Reading a minibinder's interface with a DUF1579 protein

An arginine sits in a loop beside a patch of strands rich in hydrophobic and aromatic side chains. That is our site on the target, a DUF1579 domain-containing protein from Cytophagales, and facing it is a 69-residue minibinder. All structures here come from models, and every effect on binding is predicted from them, not measured.

Target sequence: MKSLPTIMVLLISMQLAAQTPDFSAICKSEMKQLEYMVGDWKGEAIVQTRNGPITVNQTEHIEWRLDGVLLAIEGTGKQNNEVTFNAIAIVNYNPYSKQYQFRSYTKEGNSTDAYFKILEANKFEWGFDIPSGGKVKYTITLDPANKTWYELGHYSPDGKTWMKSIEMNLVKL

Starting binder: MSTRAEVQYAMVLFYQGNPKLAIEELEDILEEKGFSLDTGDMTDGEKVQAYMDFIYDNPEYFFDEEDEE

The arginine is target R50. The binder's first helix lies across target Y155, I130 and V136, and its second runs past V47 and I54 toward R50. Each mutant is compared with the baseline, the best design up to that point.

Q: Would Y15E, G17N and E32K together help or hurt the interaction?

A: Hurt, badly, in the prediction. In the baseline, first-helix Y15 rests against target N110, loop residue G17 shares a backbone hydrogen bond with target N86, and second-helix E32 forms a salt bridge with R50. The mutant cannot be placed reliably. Lysine near arginine could be repulsive, but no single substitution can be blamed.

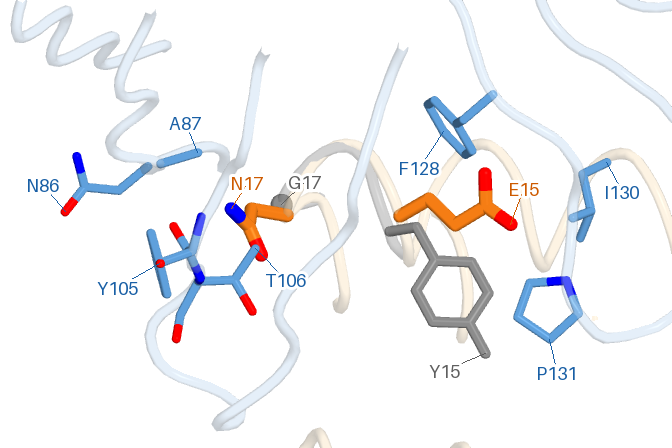
Y15E and G17N laid onto the earlier pose near target N86, T106 and F128, with old side chains gray, new ones orange and target residues blue. Only one of the repeated predictions is pictured each time, with dashes for its possible hydrogen bonds; a bond that most other predictions lack is treated as absent in the text.

Q: Does I29Q gain or lose affinity relative to the baseline?

A: It loses a great deal of predicted affinity. I29, on the second helix, leans against target R50, and with glutamine the model finds no convincing arrangement. Arginine has a hydrocarbon stem beneath its charged tip, which probably favors a nonpolar neighbor.

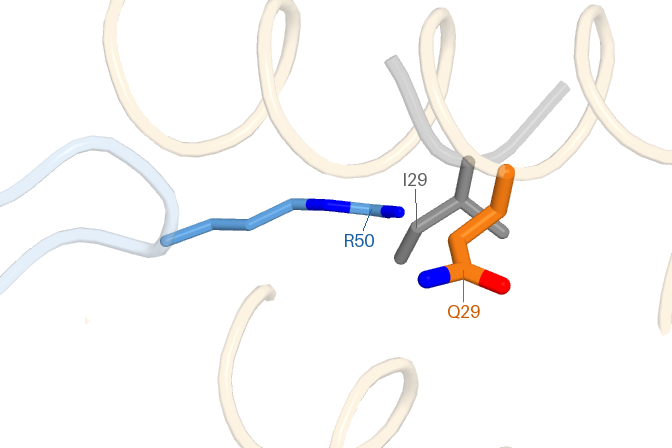
I29Q beside target R50.

Q: How does E25Y stack up against the baseline?

A: Far ahead on predicted binding. E25, on the second helix, touches target T49 and R50 and hydrogen-bonds to the R50 backbone. Tyrosine gives up that bond but keeps both neighbors. Its broad ring plausibly covers the loop better, and aromatic faces generally pair well with arginine. Y25 joins the baseline.

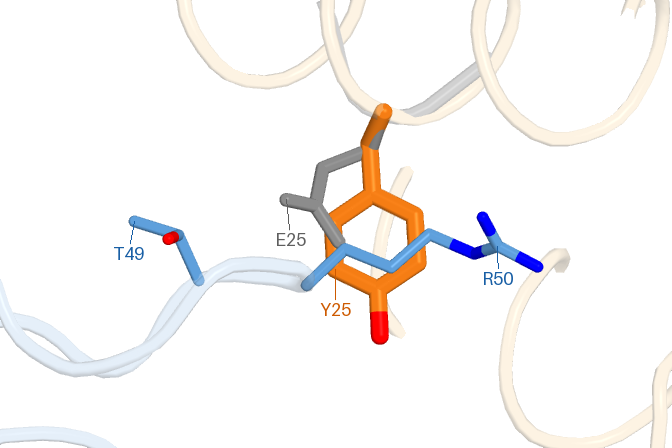
E25Y with target T49 and R50.

Q: Is G17S a better binder, a worse one, or equivalent?

A: A much worse binder, by prediction. G17 lies in the loop between the first two helices. Serine touches target V47 in place of the backbone bond to N86, and neighboring binder N18 leaves target F85. Glycine may allow a turn that other residues strain, which would also fit the earlier G17N mutant.

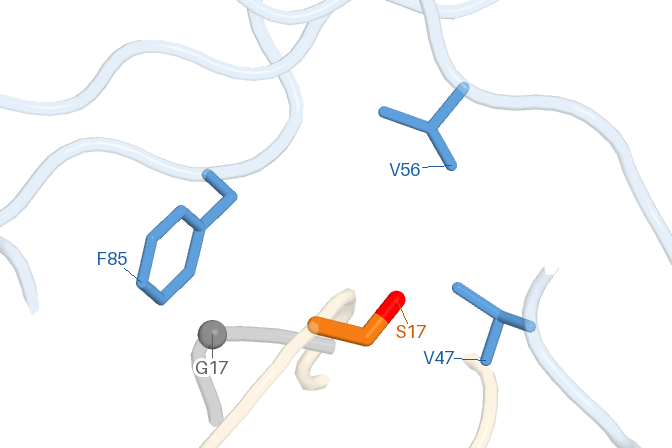
G17S near target V47, V56 and F85, with the old binder laid onto the new pose.

Q: Would Y9R, Q16V and I29S help or hurt?

A: They are predicted to hurt greatly. On the first helix, arginine keeps Y9's hydrogen bond to the target Q48 backbone and its Y155 contact but loses S165, while valine meets target F128 as Q16 did. On the second, serine only grazes R50. That echoes I29Q, though the damage could be shared.

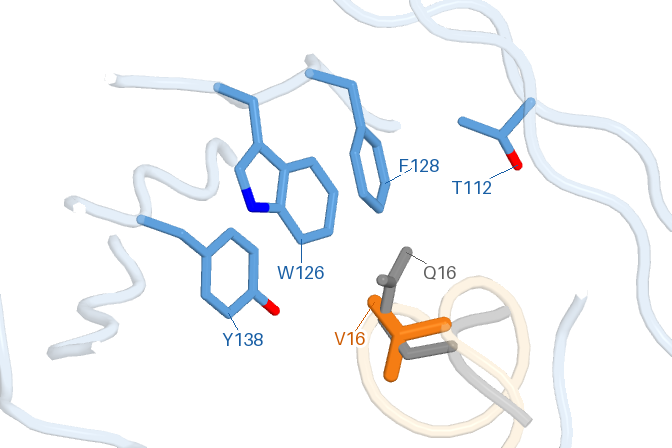
Q16V among target T112, W126, F128 and Y138.

Q: Does G40E gain or lose affinity?

A: Neither, as far as the prediction can tell. This binder loop position makes no consistent contact with the target as either glycine or glutamate, so the new charge has no evident partner. The baseline keeps G40.

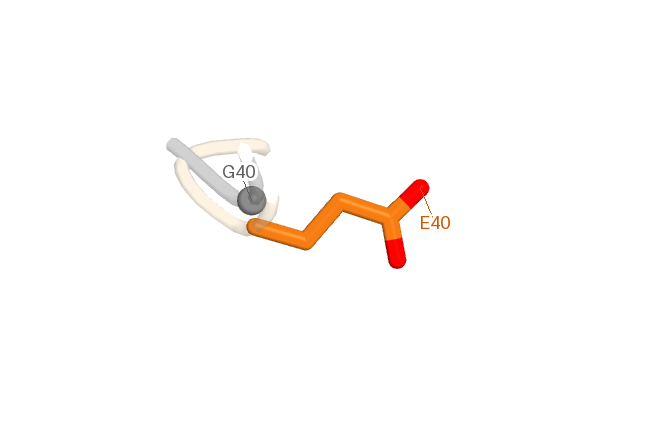
G40E, with no target residue close enough to draw.

Q: How does Y9N compare with the baseline?

A: Behind it in computed binding. Y9 reaches from the first helix to the target Q48 backbone while lying against Y155 and S165. The shorter asparagine just brushes Y155, and binder M1 and A5 lose their hold on that residue too. New contacts appear around target I130, but apparently cannot replace the ring's reach and bulk.

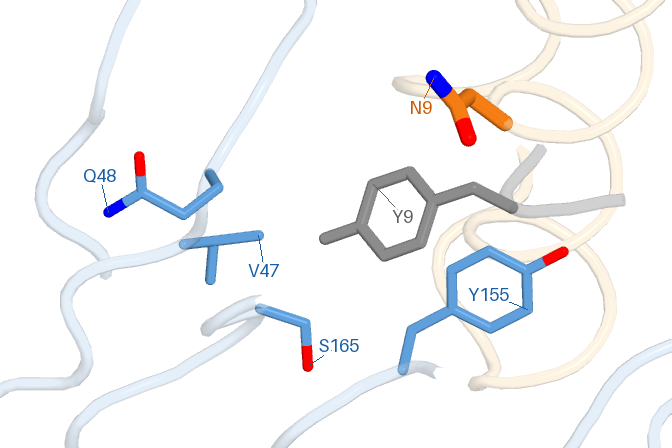
Y9N near target V47, Q48, Y155 and S165.

Q: With Q8A, L21M and E32I, is the binder better, worse or equivalent?

A: Far worse, the model predicts. In the baseline, first-helix Q8 hydrogen-bonds to target S132 and Y155, while on the second helix L21 touches I54 and E32 pairs with R50. Alanine and isoleucine cannot make those polar links, but without a trustworthy structure for the mutant, the cause stays uncertain.

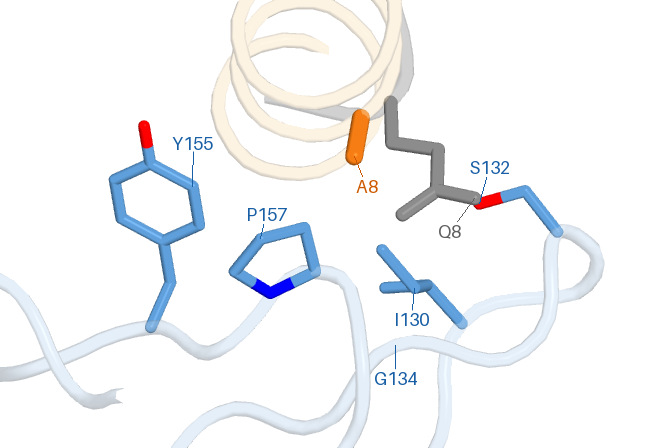
Q8A near target I130, S132 and Y155.

Q: Would M1Y, E6Q and E32Q help or hurt?

A: The prediction is that they hurt a lot. At the binder's tip, tyrosine keeps M1's contact with target M163 but loses Y155. E6 and E32, one on each helix, trade their salt bridges with R50 for neutral hydrogen bonds. Losing both charges is a plausible cause, though M1Y may contribute.

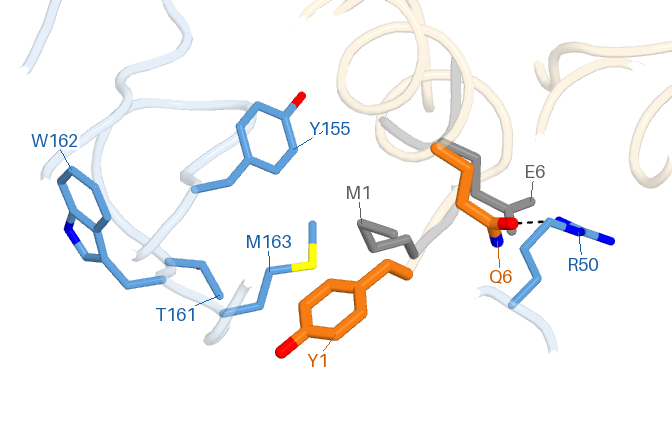
M1Y and E6Q with target R50, Y155 and M163.

Q: Do Y15Q, N18H and L21F gain or lose affinity?

A: They gain predicted affinity, and all three enter the baseline. On the first helix, Q15 keeps the target N110 contact and adds a hydrogen bond to the S111 backbone. In the loop, H18 meets F85 as asparagine did. On the second helix, L21 touched I54, whereas F21 spreads across V47, T49, I54, V56 and Q79.

Filling that largely hydrophobic patch is an appealing explanation, but nothing isolates it. G17's bond to target N86 also disappears, so that bond alone probably does not explain the G17S result.

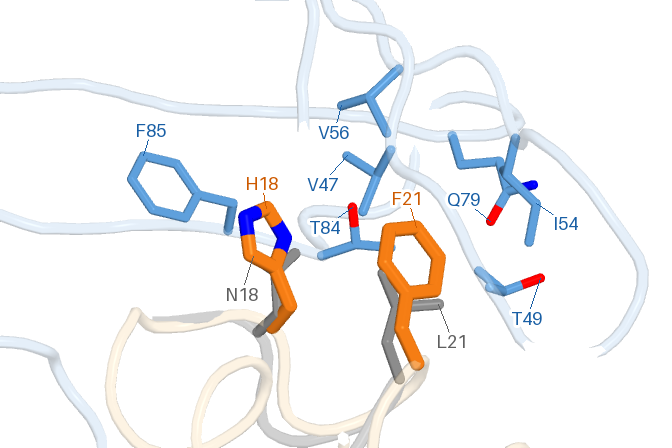
L21F and N18H against target V47, T49, I54, V56 and F85.

Q: Where does the Y9V, Q16V and P19Y mutant stand against the baseline?

A: Behind it, as modelled. On the first helix, V9 keeps target Y155 but loses M163 and the backbone bonds to Q48 and S165. V16 stays against F128 without glutamine's hydrogen bond to T112. On the second helix, Y19 touches K107 where proline touched E108. Given Y9N, the missing tyrosine at position 9 is a reasonable suspect.

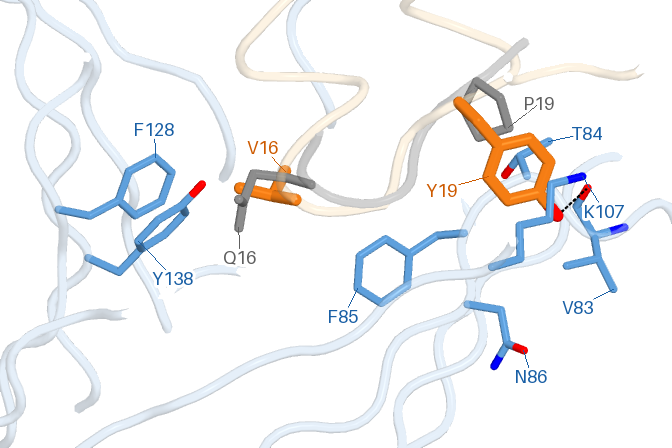
Q16V and P19Y near target F85, K107, F128 and Y138.

Q: Do Q8E, Q16T and D28S make a better, worse or equivalent binder?

A: A better one, by prediction, and all three are carried forward. First-helix E8 keeps glutamine's contacts with target I130, S132 and Y155 and adds a hydrogen bond to Y155, perhaps because a carboxylate is a strong acceptor. T16 holds F128 but drops the T112 bond, which therefore looks dispensable. On the second helix, S28 swaps aspartate's hydrogen bond with N51 for bonds to R50. The credit belongs to the set.

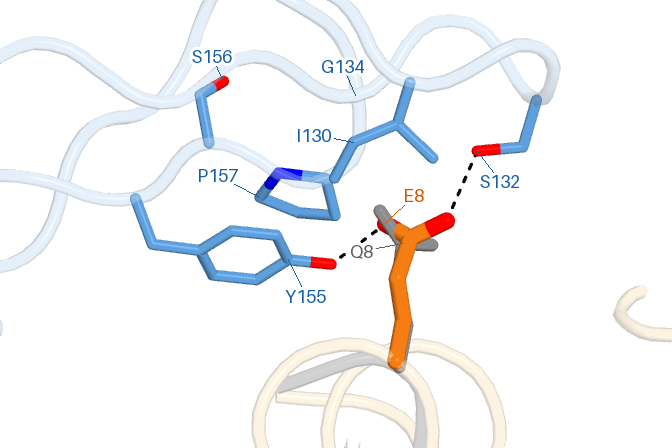
Q8E with target I130, S132 and Y155.

Q: Would E6W help or hurt?

A: It is expected to hurt. First-helix E6 forms a salt bridge with target R50, whereas tryptophan settles against M163. Binder Y9 also loses its bond to the S165 backbone. An aromatic suited position 25, but here the negative charge seems more useful, in keeping with the E6Q mutant.

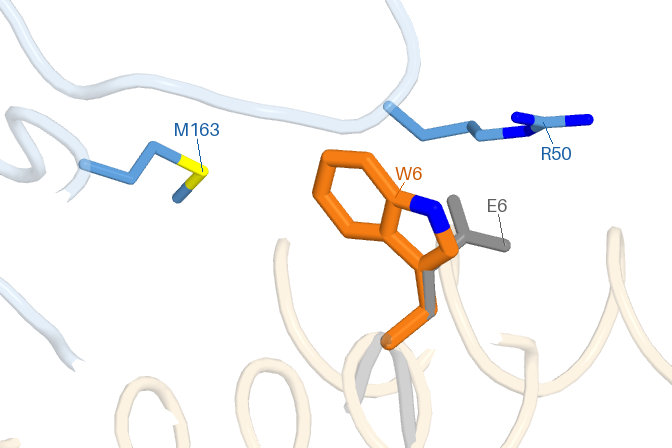
E6W with target R50 and M163.

Q: Do H18V, Y25D and S28Y gain or lose affinity?

A: They lose heavily in the prediction. In the loop, valine keeps H18's contact with target F85 but not V47. On the second helix, D25 recreates the contacts of the original glutamate, Y28 lies against R50 without serine's hydrogen bonds, and I29 loses touch with R50. Giving up the ring at 25 likely matters, since E25Y helped by itself.

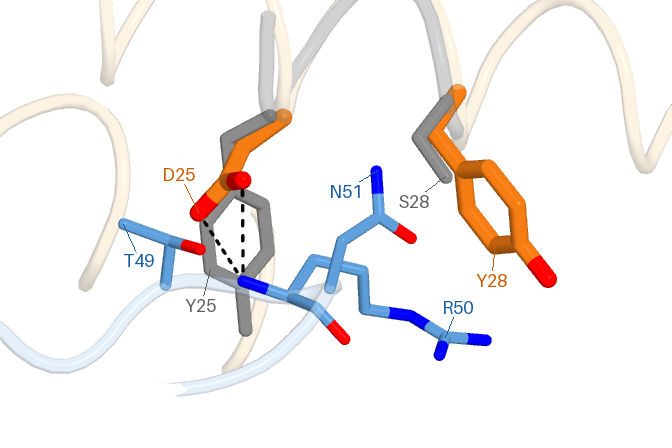
Y25D and S28Y beside target T49, R50 and N51.

Q: How do V12A, K20S and G45E stack up against the baseline?

A: Far behind on predicted binding. First-helix V12 nestles against target V136 and Y155, while alanine only skims I130 and V136. The other positions are peripheral: second-helix K20 grazes V83 and serine has no lasting contact, while third-helix position 45 hardly reaches E108 either way. A gap left by the smaller alanine seems likeliest, although glutamate near E108 could also be unfavorable.

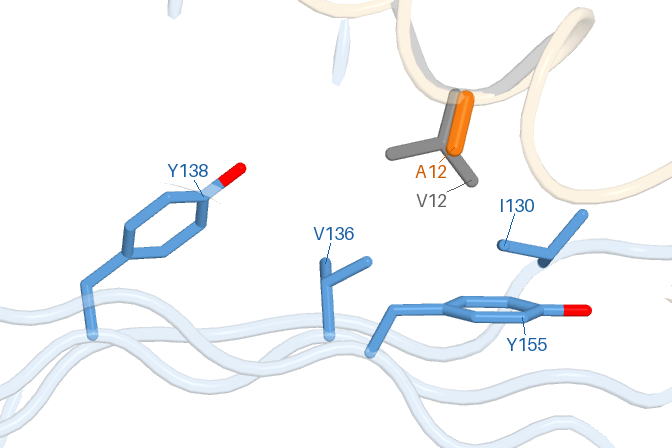
V12A among target I130, V136, Y138 and Y155.

The best design overall carries Q8E, Y15Q, Q16T, N18H, L21F, E25Y and D28S. It is predicted to bind far better than the start, with a confidently modelled interface.

Final binder: MSTRAEVEYAMVLFQTGHPKFAIEYLESILEEKGFSLDTGDMTDGEKVQAYMDFIYDNPEYFFDEEDEE

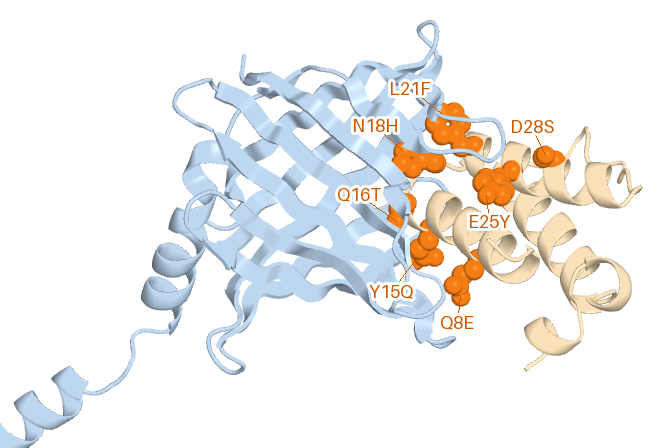
The final complex, with the target pale blue, the binder pale orange and side chains that differ from the start as orange spheres.

So what does this target want? Around its R50, the predictions favor an aromatic at binder position 25 and a nonpolar side chain at 29, each supported by a single substitution. They also favor acids at 6 and 32 and a small hydrogen-bonding residue at 28, though the case for 32 and 28 rests on combined mutants.

Across the strands, they favor tyrosine at 9, reaching target Q48 and S165, and glycine in the turn at 17. With less certainty, they favor a hydrogen-bond acceptor at 8 for S132 and Y155, valine's bulk at 12, glutamine at 15 near N110, and a large hydrophobe at 21 over V47, I54 and V56. They discourage shrinking 9 or 12, adding a side chain at 17, making 29 polar, or removing the acids beside R50.